User: The target is a fibronectin type-III domain-containing protein from Salmonidae.
Target sequence: MFPLFLPDPSRLRNMHCFPKSSSSISCSWTFPDSQWDSYTVEVRQQDSWELVYALRLARDSTLLNLENLQPHRRYSVAVRVASAGLSSPAVEENVVTMIDRE
Starting minibinder sequence: SRLSAEEIAAIAIEALGDPEYAEVLAALARDYPEDPSQEDRFFQFRGRLRTVYREEGKSREEFIAKGREVAERFGVPFDPDQ

Structure prediction before any mutation:
């Protein structure tokens, strides 16, 4: 029927990302305040704008571990809440992977 | 010169109101004092600042003003269109 009766989900809140190693990033969040079914994730390398990951996460996810990343590189992690075929605006977090000391 | 872990935490508390994130940044600065560069630290901070300001309903002008203030404290250039 009408998008006027099903508003887009609200932006994810309490999202934090940080580098876990030279090749990994960890992000966490709390469950959305609005109706939701799943999450979509896009990870881009900042310098090249390359889409490195495009993922869908299950409804009960509160943690995202990104692996196999390049050392000492700028990444943007964008997460949207999805509900009933609608998506929230993205919440973006900027993370730089650590240098590879070993 | 590079910011100390305590200075980074203070900036994060002042600008973001997020003591958990402030502690994460401070811990990284203590454990890895030469990594990342001040430019990369600001890149991470700026992403978080954008998110917080959107959640609080603050304007683009308010975000730019705070971003410029923080960039100066980090000793890095600020591009409002980045």
Every structure and outcome we discuss is computed by a structure prediction model; no assay has measured any of it.

User: The starting design is the first template. Does Asp40→Val + Phe43→Asn + Gln44→Leu strengthen or weaken its predicted complex with the target?

Advisor: It is predicted to weaken it, by a large margin, so the template stays. All three positions are on the binder's helix 3. In the template, Asp40 hydrogen-bonds to target His72 and pairs with the opposite charge of target Arg74, Phe43 lies against target Gln46, Arg74, Asn94 and Val96, and Gln44 hydrogen-bonds to the backbone of target Val96. The model can't place the edited binder with confidence, so there are no new contacts to read. Three neighboring contacts change at once, and this candidate can't say which matters most.

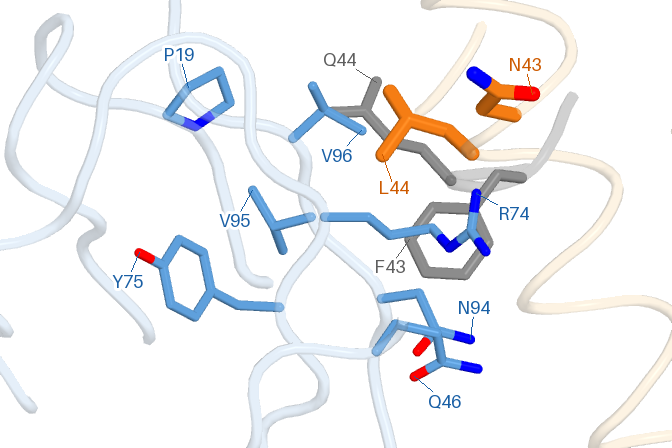
Close-up of Phe43→Asn and Gln44→Leu, with old side chains gray, new ones orange, and target residues including Gln46, Arg74, Asn94 and Val96 blue. The close-ups each come from a single predicted structure, whose polar contacts are dashed; the description keeps to bonds found in a majority of the models.

User: True or false: with Asp18→Glu + Phe43→Tyr + Gln44→Lys, the binder is predicted to bind the target less well than the template.

Advisor: True; it is predicted to bind far less well, and the template is unchanged. Asp18, in a loop, hydrogen-bonds to target His16, while Phe43 and Gln44 cover target Asn94 and Val96 from helix 3. Again no reliable placement comes out. Glu keeps the acid and Tyr keeps the ring, so Lys, which puts a charge near target valines, may be the hardest to accommodate, but the candidate doesn't separate the three.

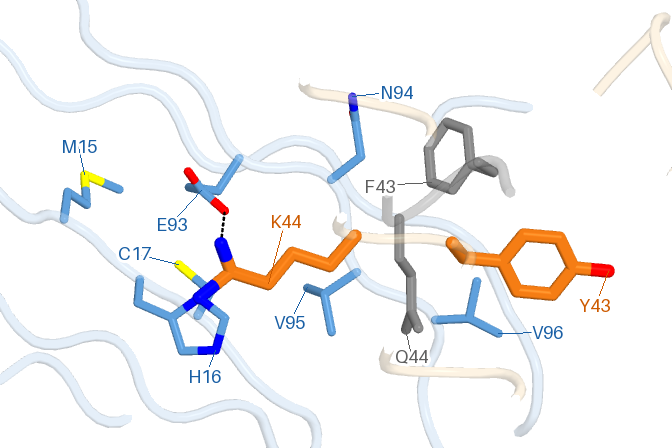
Close-up of Phe43→Tyr and Gln44→Lys, with target residues including His16, Glu93, Asn94 and Val96.

User: Does Asp18→Trp + Leu28→Ala + Arg50→Lys disrupt the binder's predicted association with the target?

Advisor: Yes, association is predicted to be badly disrupted, and the template stays. Asp18 gives up its hydrogen bond to target His16. Leu28, on helix 2, rests on target Pro19, and Ala is probably too small to cover it as well. Arg50, on helix 3, pairs with target Glu92; Lys keeps that positive charge. The model finds no dependable pose, and the blame can't be divided among the edits.

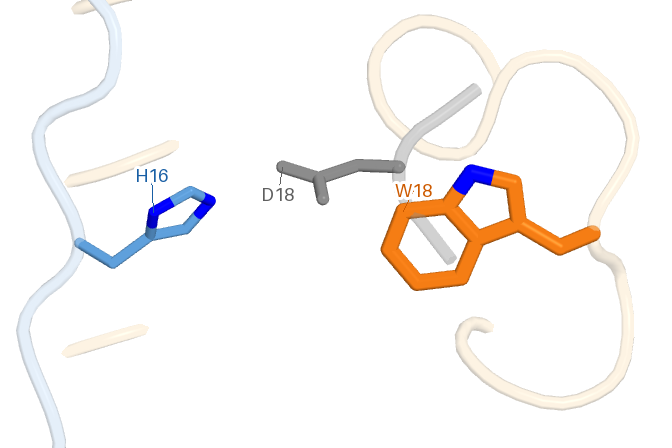
Close-up of Asp18→Trp laid onto the template's pose, with target His16.

User: Does Asp40→Trp, on its own, strengthen or weaken the predicted complex?

Advisor: It is predicted to weaken it greatly, so the template is kept. Asp40 bonds to target His72, pairs with target Arg74 and touches target Val96. Trp is uncharged and much larger, and its bulk may be hard to fit here. That is an inference, because the variant has no trustworthy pose to show what goes wrong.

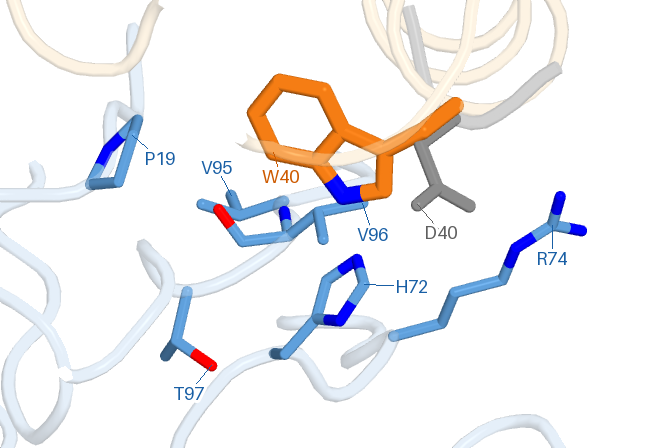
Close-up of Asp40→Trp laid onto the template's pose, with target residues including His72, Arg74 and Val96.

User: True or false: with Arg48→Pro, the binder is predicted to bind the target less well than the template.

Advisor: True; the predicted loss is large, and the edit is dropped. Arg48, on helix 3, hydrogen-bonds to the backbone of target Met15 and forms a salt bridge with target Glu93. Pro can do neither, and it tends to break helices, so the damage may reach beyond this one side chain. The model offers no confident placement to check that against.

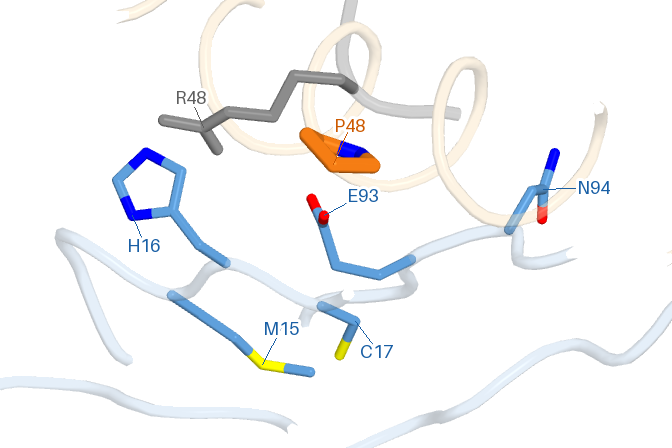
Close-up of Arg48→Pro laid onto the template's pose, with target residues including Met15, His16 and Glu93.

User: Does Arg54→Ser disrupt the binder's predicted association with the target?

Advisor: No, association is predicted to be essentially unaffected, and the template stays as it is. Arg54, on helix 3, lies against target Arg11, placing two positive charges close together. Ser removes that likely repulsion and hydrogen-bonds to Arg11 instead, but it also gives up the larger side chain's contact. The two effects may roughly cancel.

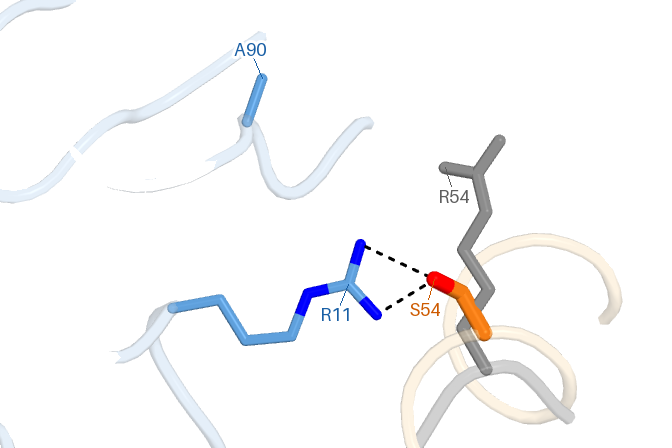
Close-up of Arg54→Ser, with target Arg11 and Ala90.

User: Does Thr51→Asn strengthen or weaken the predicted complex?

Advisor: It is predicted to strengthen it, by a large margin, and the edited design becomes the new template. Thr51, on helix 3, hydrogen-bonds to the backbone of target Glu92. Asn keeps that bond and adds one to target Glu93. Its polar amide probably suits this acidic stretch, though a single extra hydrogen bond is a thin explanation for so large a gain.

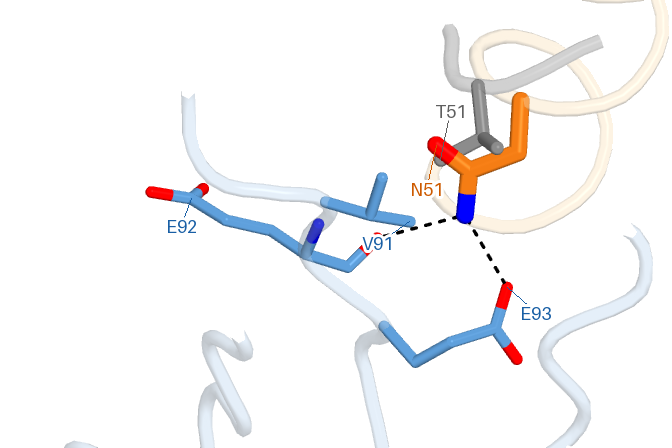
Close-up of Thr51→Asn, with target Val91, Glu92 and Glu93.

User: With Asn51 now in the template, true or false: adding Pro36→Tyr makes the binder's predicted binding worse.

Advisor: False; it is predicted to bind better, and Tyr36 joins the template. Pro36, in the loop before helix 3, has no steady contact with the target. Tyr36 lies against target Val96 and hydrogen-bonds to its backbone, so a large side chain with both a ring and a hydroxyl probably makes use of idle space. Nearby, the binder's Asp35 gains a salt bridge with target Arg101 and a backbone hydrogen bond to target His72, and Phe43 now reaches target Tyr75. In exchange, the binder's Tyr21 and Val24 lose their firm contact with target Phe18.

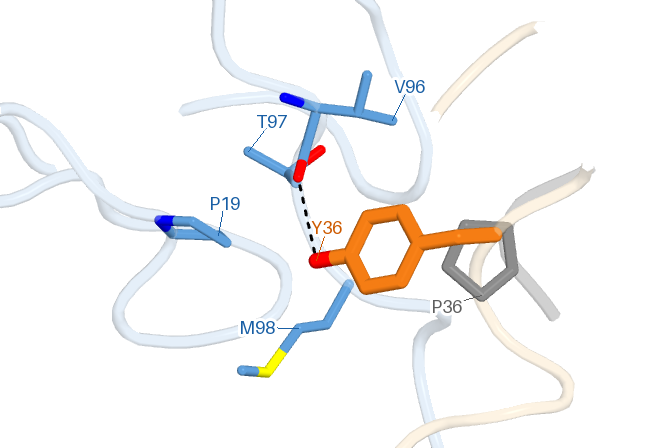
Close-up of Pro36→Tyr, with target Pro19, Val96, Thr97 and Met98.

User: Does Asp40→Gly disrupt the predicted association of this template with the target?

Advisor: Yes, it is predicted to be strongly disrupted, and the template keeps Asp40. This time there is a pose to read. The contacts with target His72 and Arg74 are gone, and only a slight touch on target Val96 remains, as might be expected when the side chain is removed. The binder's Asp18 and Asp35 also lose hydrogen bonds. New contacts from Tyr21 and Val24 to target Phe18, and from Tyr36 to target Pro19, don't make up for it.

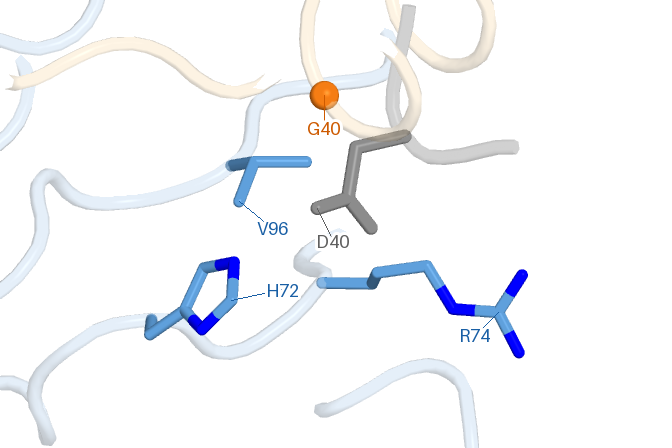
Close-up of Asp40→Gly, with target His72, Arg74 and Val96.

User: Does Tyr21→Ile + Leu28→His + Arg48→His strengthen or weaken the predicted complex?

Advisor: It is predicted to weaken it, plainly though not as severely as some candidates, so the template stays. On helix 2, Ile21 still covers target His16, but His28 only grazes target Pro19, where Leu28 had a firm contact. On helix 3, His48 keeps a hydrogen bond to target Glu93 and touches target Phe18, but loses Arg48's bond to the backbone of target Met15 and its full salt bridge. Positions 28 and 48 look the likelier culprits, though the edits weren't separated.

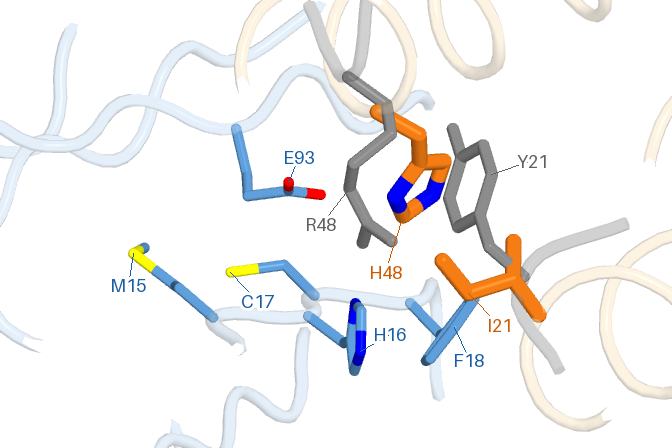
Close-up of Arg48→His and Tyr21→Ile, with target residues including Met15, His16, Phe18 and Glu93.

User: True or false: with Glu55→Leu, the binder is predicted to bind the target less well than the template.

Advisor: False; it is predicted to bind about equally well, which isn't enough to replace the template. Glu55, toward the end of helix 3, only brushes target Arg13. Leu55 settles against target Arg11 instead, while the binder's Asp18 loses its hydrogen bond to target His16. This looks like the edge of the interface, where a modest swap of contacts changes little.

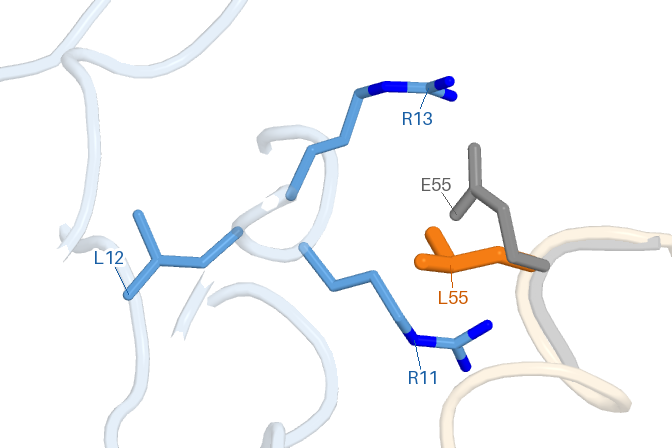
Close-up of Glu55→Leu, with target Arg11, Leu12 and Arg13.

User: Does Phe43→Leu disrupt the binder's predicted association with the target?

Advisor: Yes, severely, according to the prediction, and the template keeps Phe43. Its ring touches target Gln46, Arg74, Tyr75, Asn94 and Val96, and the residue's backbone hydrogen-bonds to Asn94. Leu is also greasy, but smaller and without a ring, so it probably can't cover the same surface. No confident pose is available to confirm this.

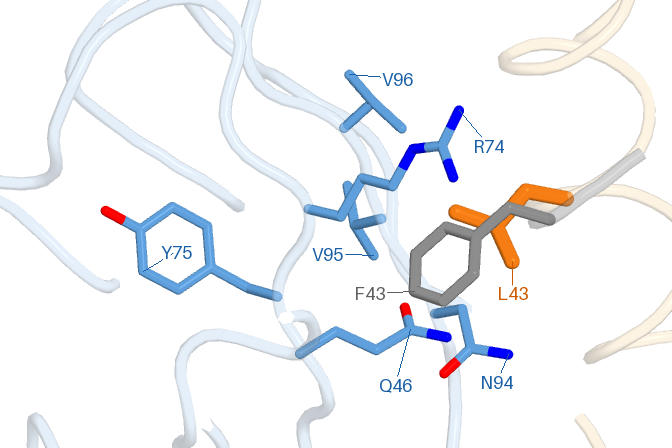
Close-up of Phe43→Leu, with target residues including Gln46, Arg74, Tyr75, Asn94 and Val96.

User: Does Phe43→Lys strengthen or weaken the predicted complex?

Advisor: It is predicted to weaken it, again by a large margin, and the template doesn't change. Lys has no ring to lay over those five target residues, and it brings a positive charge close to target Arg74, which is also positive. Either could hurt. The model can't settle on a placement, so the contacts don't decide between them.

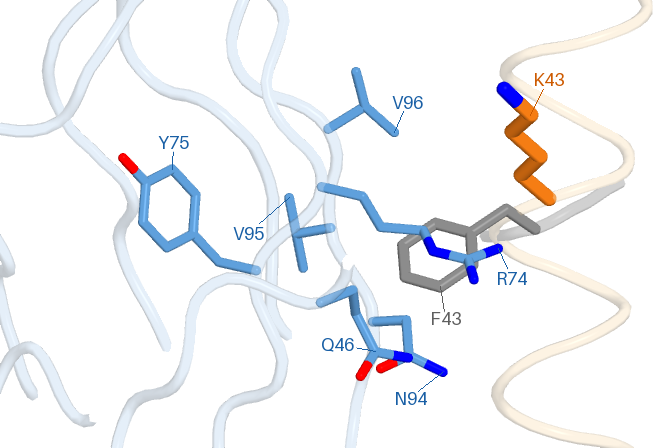
Close-up of Phe43→Lys, with target residues including Gln46, Arg74, Tyr75, Asn94 and Val96.

User: True or false: with Phe43→Tyr alone, the binder is predicted to bind the target less well than the template.

Advisor: False; it is predicted to bind about as well, and the template keeps Phe. Tyr43 retains every contact Phe43 makes, including the backbone hydrogen bond to target Asn94, and adds a side-chain bond to the backbone of target Tyr75. The preserved aromatic ring probably explains why the edit is tolerated. The extra bond brings no clear predicted gain.

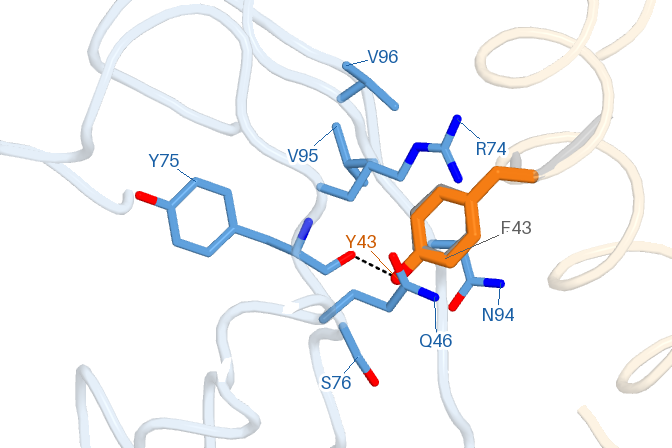
Close-up of Phe43→Tyr, with target residues including Gln46, Arg74, Tyr75, Asn94 and Val96.

User: Does Glu55→Gln disrupt the predicted association?

Advisor: No, association is predicted to be much the same, and the template stands. Gln is close to Glu in size but uncharged, and it only grazes target Arg11 and Arg13. The backbone of the binder's Arg54 gains a hydrogen bond to target Arg11, while Asp18 loses its bond to target His16. The charge at position 55 therefore seems to matter little.

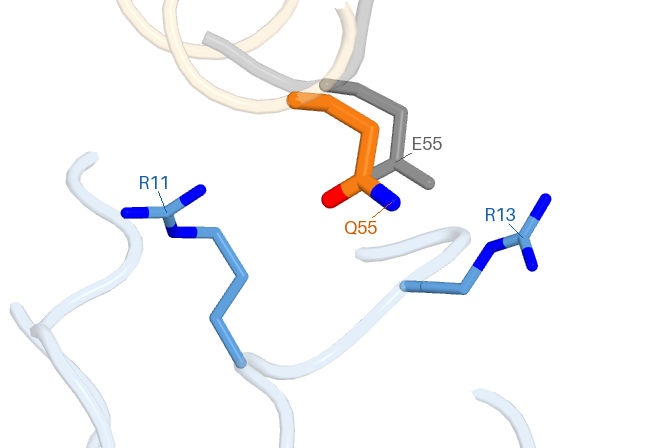
Close-up of Glu55→Gln, with target Arg11 and Arg13.

User: Does Asp35→Ala + Phe43→Met + Arg54→Ser strengthen or weaken the predicted complex?

Advisor: It is predicted to weaken it greatly, so the template is retained. Asp35, in the loop before helix 3, forms a salt bridge with target Arg101 and bonds to the backbone of target Ile99; Ala can do neither with its side chain. Met43 is flexible and has no ring to replace Phe43's. Arg54 only brushes the target in this template, and Ser was tolerated there earlier, so the other two edits are the likelier cause. With no reliable pose, their shares stay unknown.

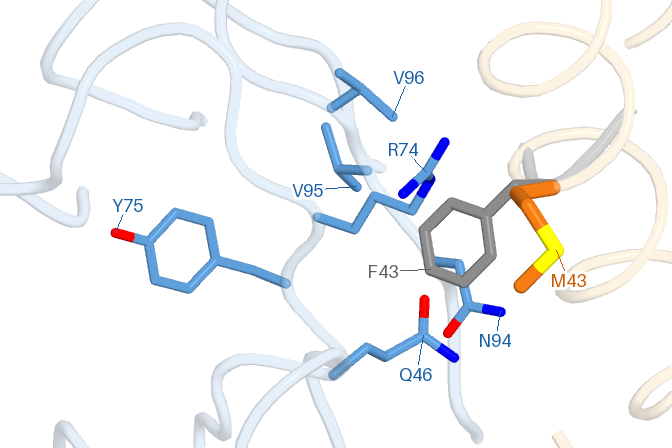
Close-up of Phe43→Met, with target residues including Gln46, Arg74, Tyr75, Asn94 and Val96.

User: True or false: with Asp35→Glu, the binder is predicted to bind the target less well than the template.

Advisor: False; it is predicted to bind about equally well, and the template keeps Asp35. Glu35 still pairs with target Arg101 and lies against target Ile99, but the hydrogen bonds to target His72 and to the backbone of Ile99 are lost. The binder's Tyr21 and Val24 regain contact with target Phe18, while Tyr36 loses its bond to the backbone of target Val96. Keeping the negative charge probably helps the longer side chain pass.

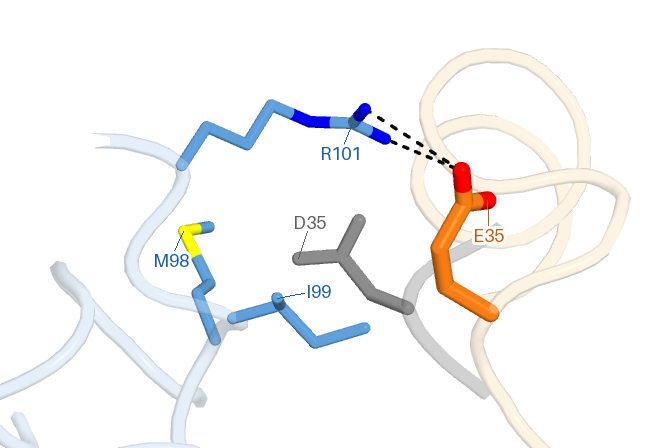
Close-up of Asp35→Glu, with target Met98, Ile99 and Arg101.

User: Does Val24→Arg + Gln38→Met + Asp40→Leu disrupt the binder's predicted association with the target?

Advisor: No, association is predicted to be promoted, and all three edits enter the template. On helix 2, Arg24 lies firmly against target Phe18, which Val24 only grazed, and the binder's Tyr21 touches Phe18 too. On helix 3, Leu40 gives up Asp40's hydrogen bond and salt bridge, yet covers target His72, Arg74 and Val96. Its greasy side chain probably suits Val96 in particular. Met38, like Gln38, has no steady target contact. The gain belongs to the set, since no candidate tests these edits singly.

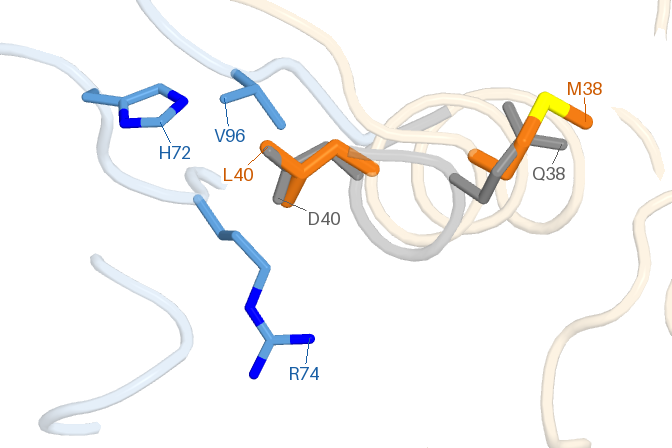
Close-up of Asp40→Leu and Gln38→Met, with target His72, Arg74 and Val96.

User: Which design is the overall best, and how does it differ from the start?

Advisor: It is this latest template, which carries Val24→Arg, Pro36→Tyr, Gln38→Met, Asp40→Leu and Thr51→Asn. It is predicted to bind far better than the starting design, and the model places it on the target with confidence.
Final binder sequence: SRLSAEEIAAIAIEALGDPEYAERLAALARDYPEDYSMELRFFQFRGRLRNVYREEGKSREEFIAKGREVAERFGVPFDPDQ

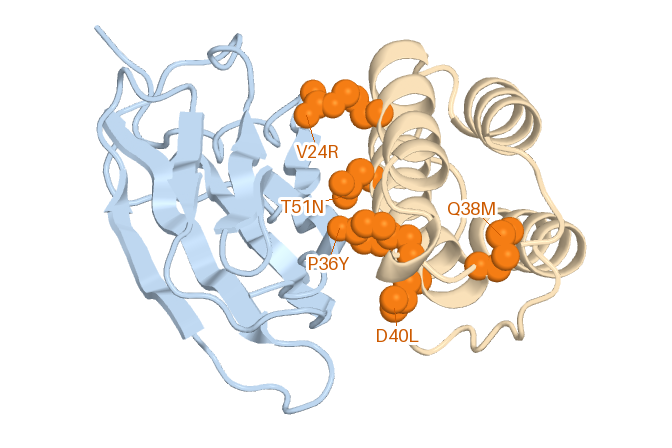
The whole final complex, with the target pale blue, the binder pale orange, and the side chains that differ from the start shown as orange spheres.

User: So what does this target want from a binder?

Advisor: The predictions favor a helix 3 that runs along the target's strand from Glu92 to Val96, with an aromatic ring at its center. At position 43, Phe and Tyr are about equal, while Leu and Lys each fail alone, so avoid ringless side chains there. Position 40 needs a side chain that covers target His72, Arg74 and Val96: Asp works, and Leu does well alongside two other edits, but Gly and Trp are poor choices.

Near the target's acidic Glu92 and Glu93, polar or positive side chains are favored. Asn51 is the clearest single improvement. Arg48 and Arg50 pair with those acids; Pro is to be avoided at 48, while the evidence on His48 and Lys50 comes only from combined edits. Gln44 bonds to the backbone of Val96, but it too was changed only in company.

In the loop before helix 3, Tyr36 adds useful contact with Val96, and an acid at 35 can pair with Arg101. On helix 2, Leu28 covers Pro19, and Tyr21 and Arg24 cover Phe18; keeping these is sensible, though none was tested alone. Positions 54 and 55, near Arg11 and Arg13, tolerate the single changes tried, so they offer freedom but little predicted gain.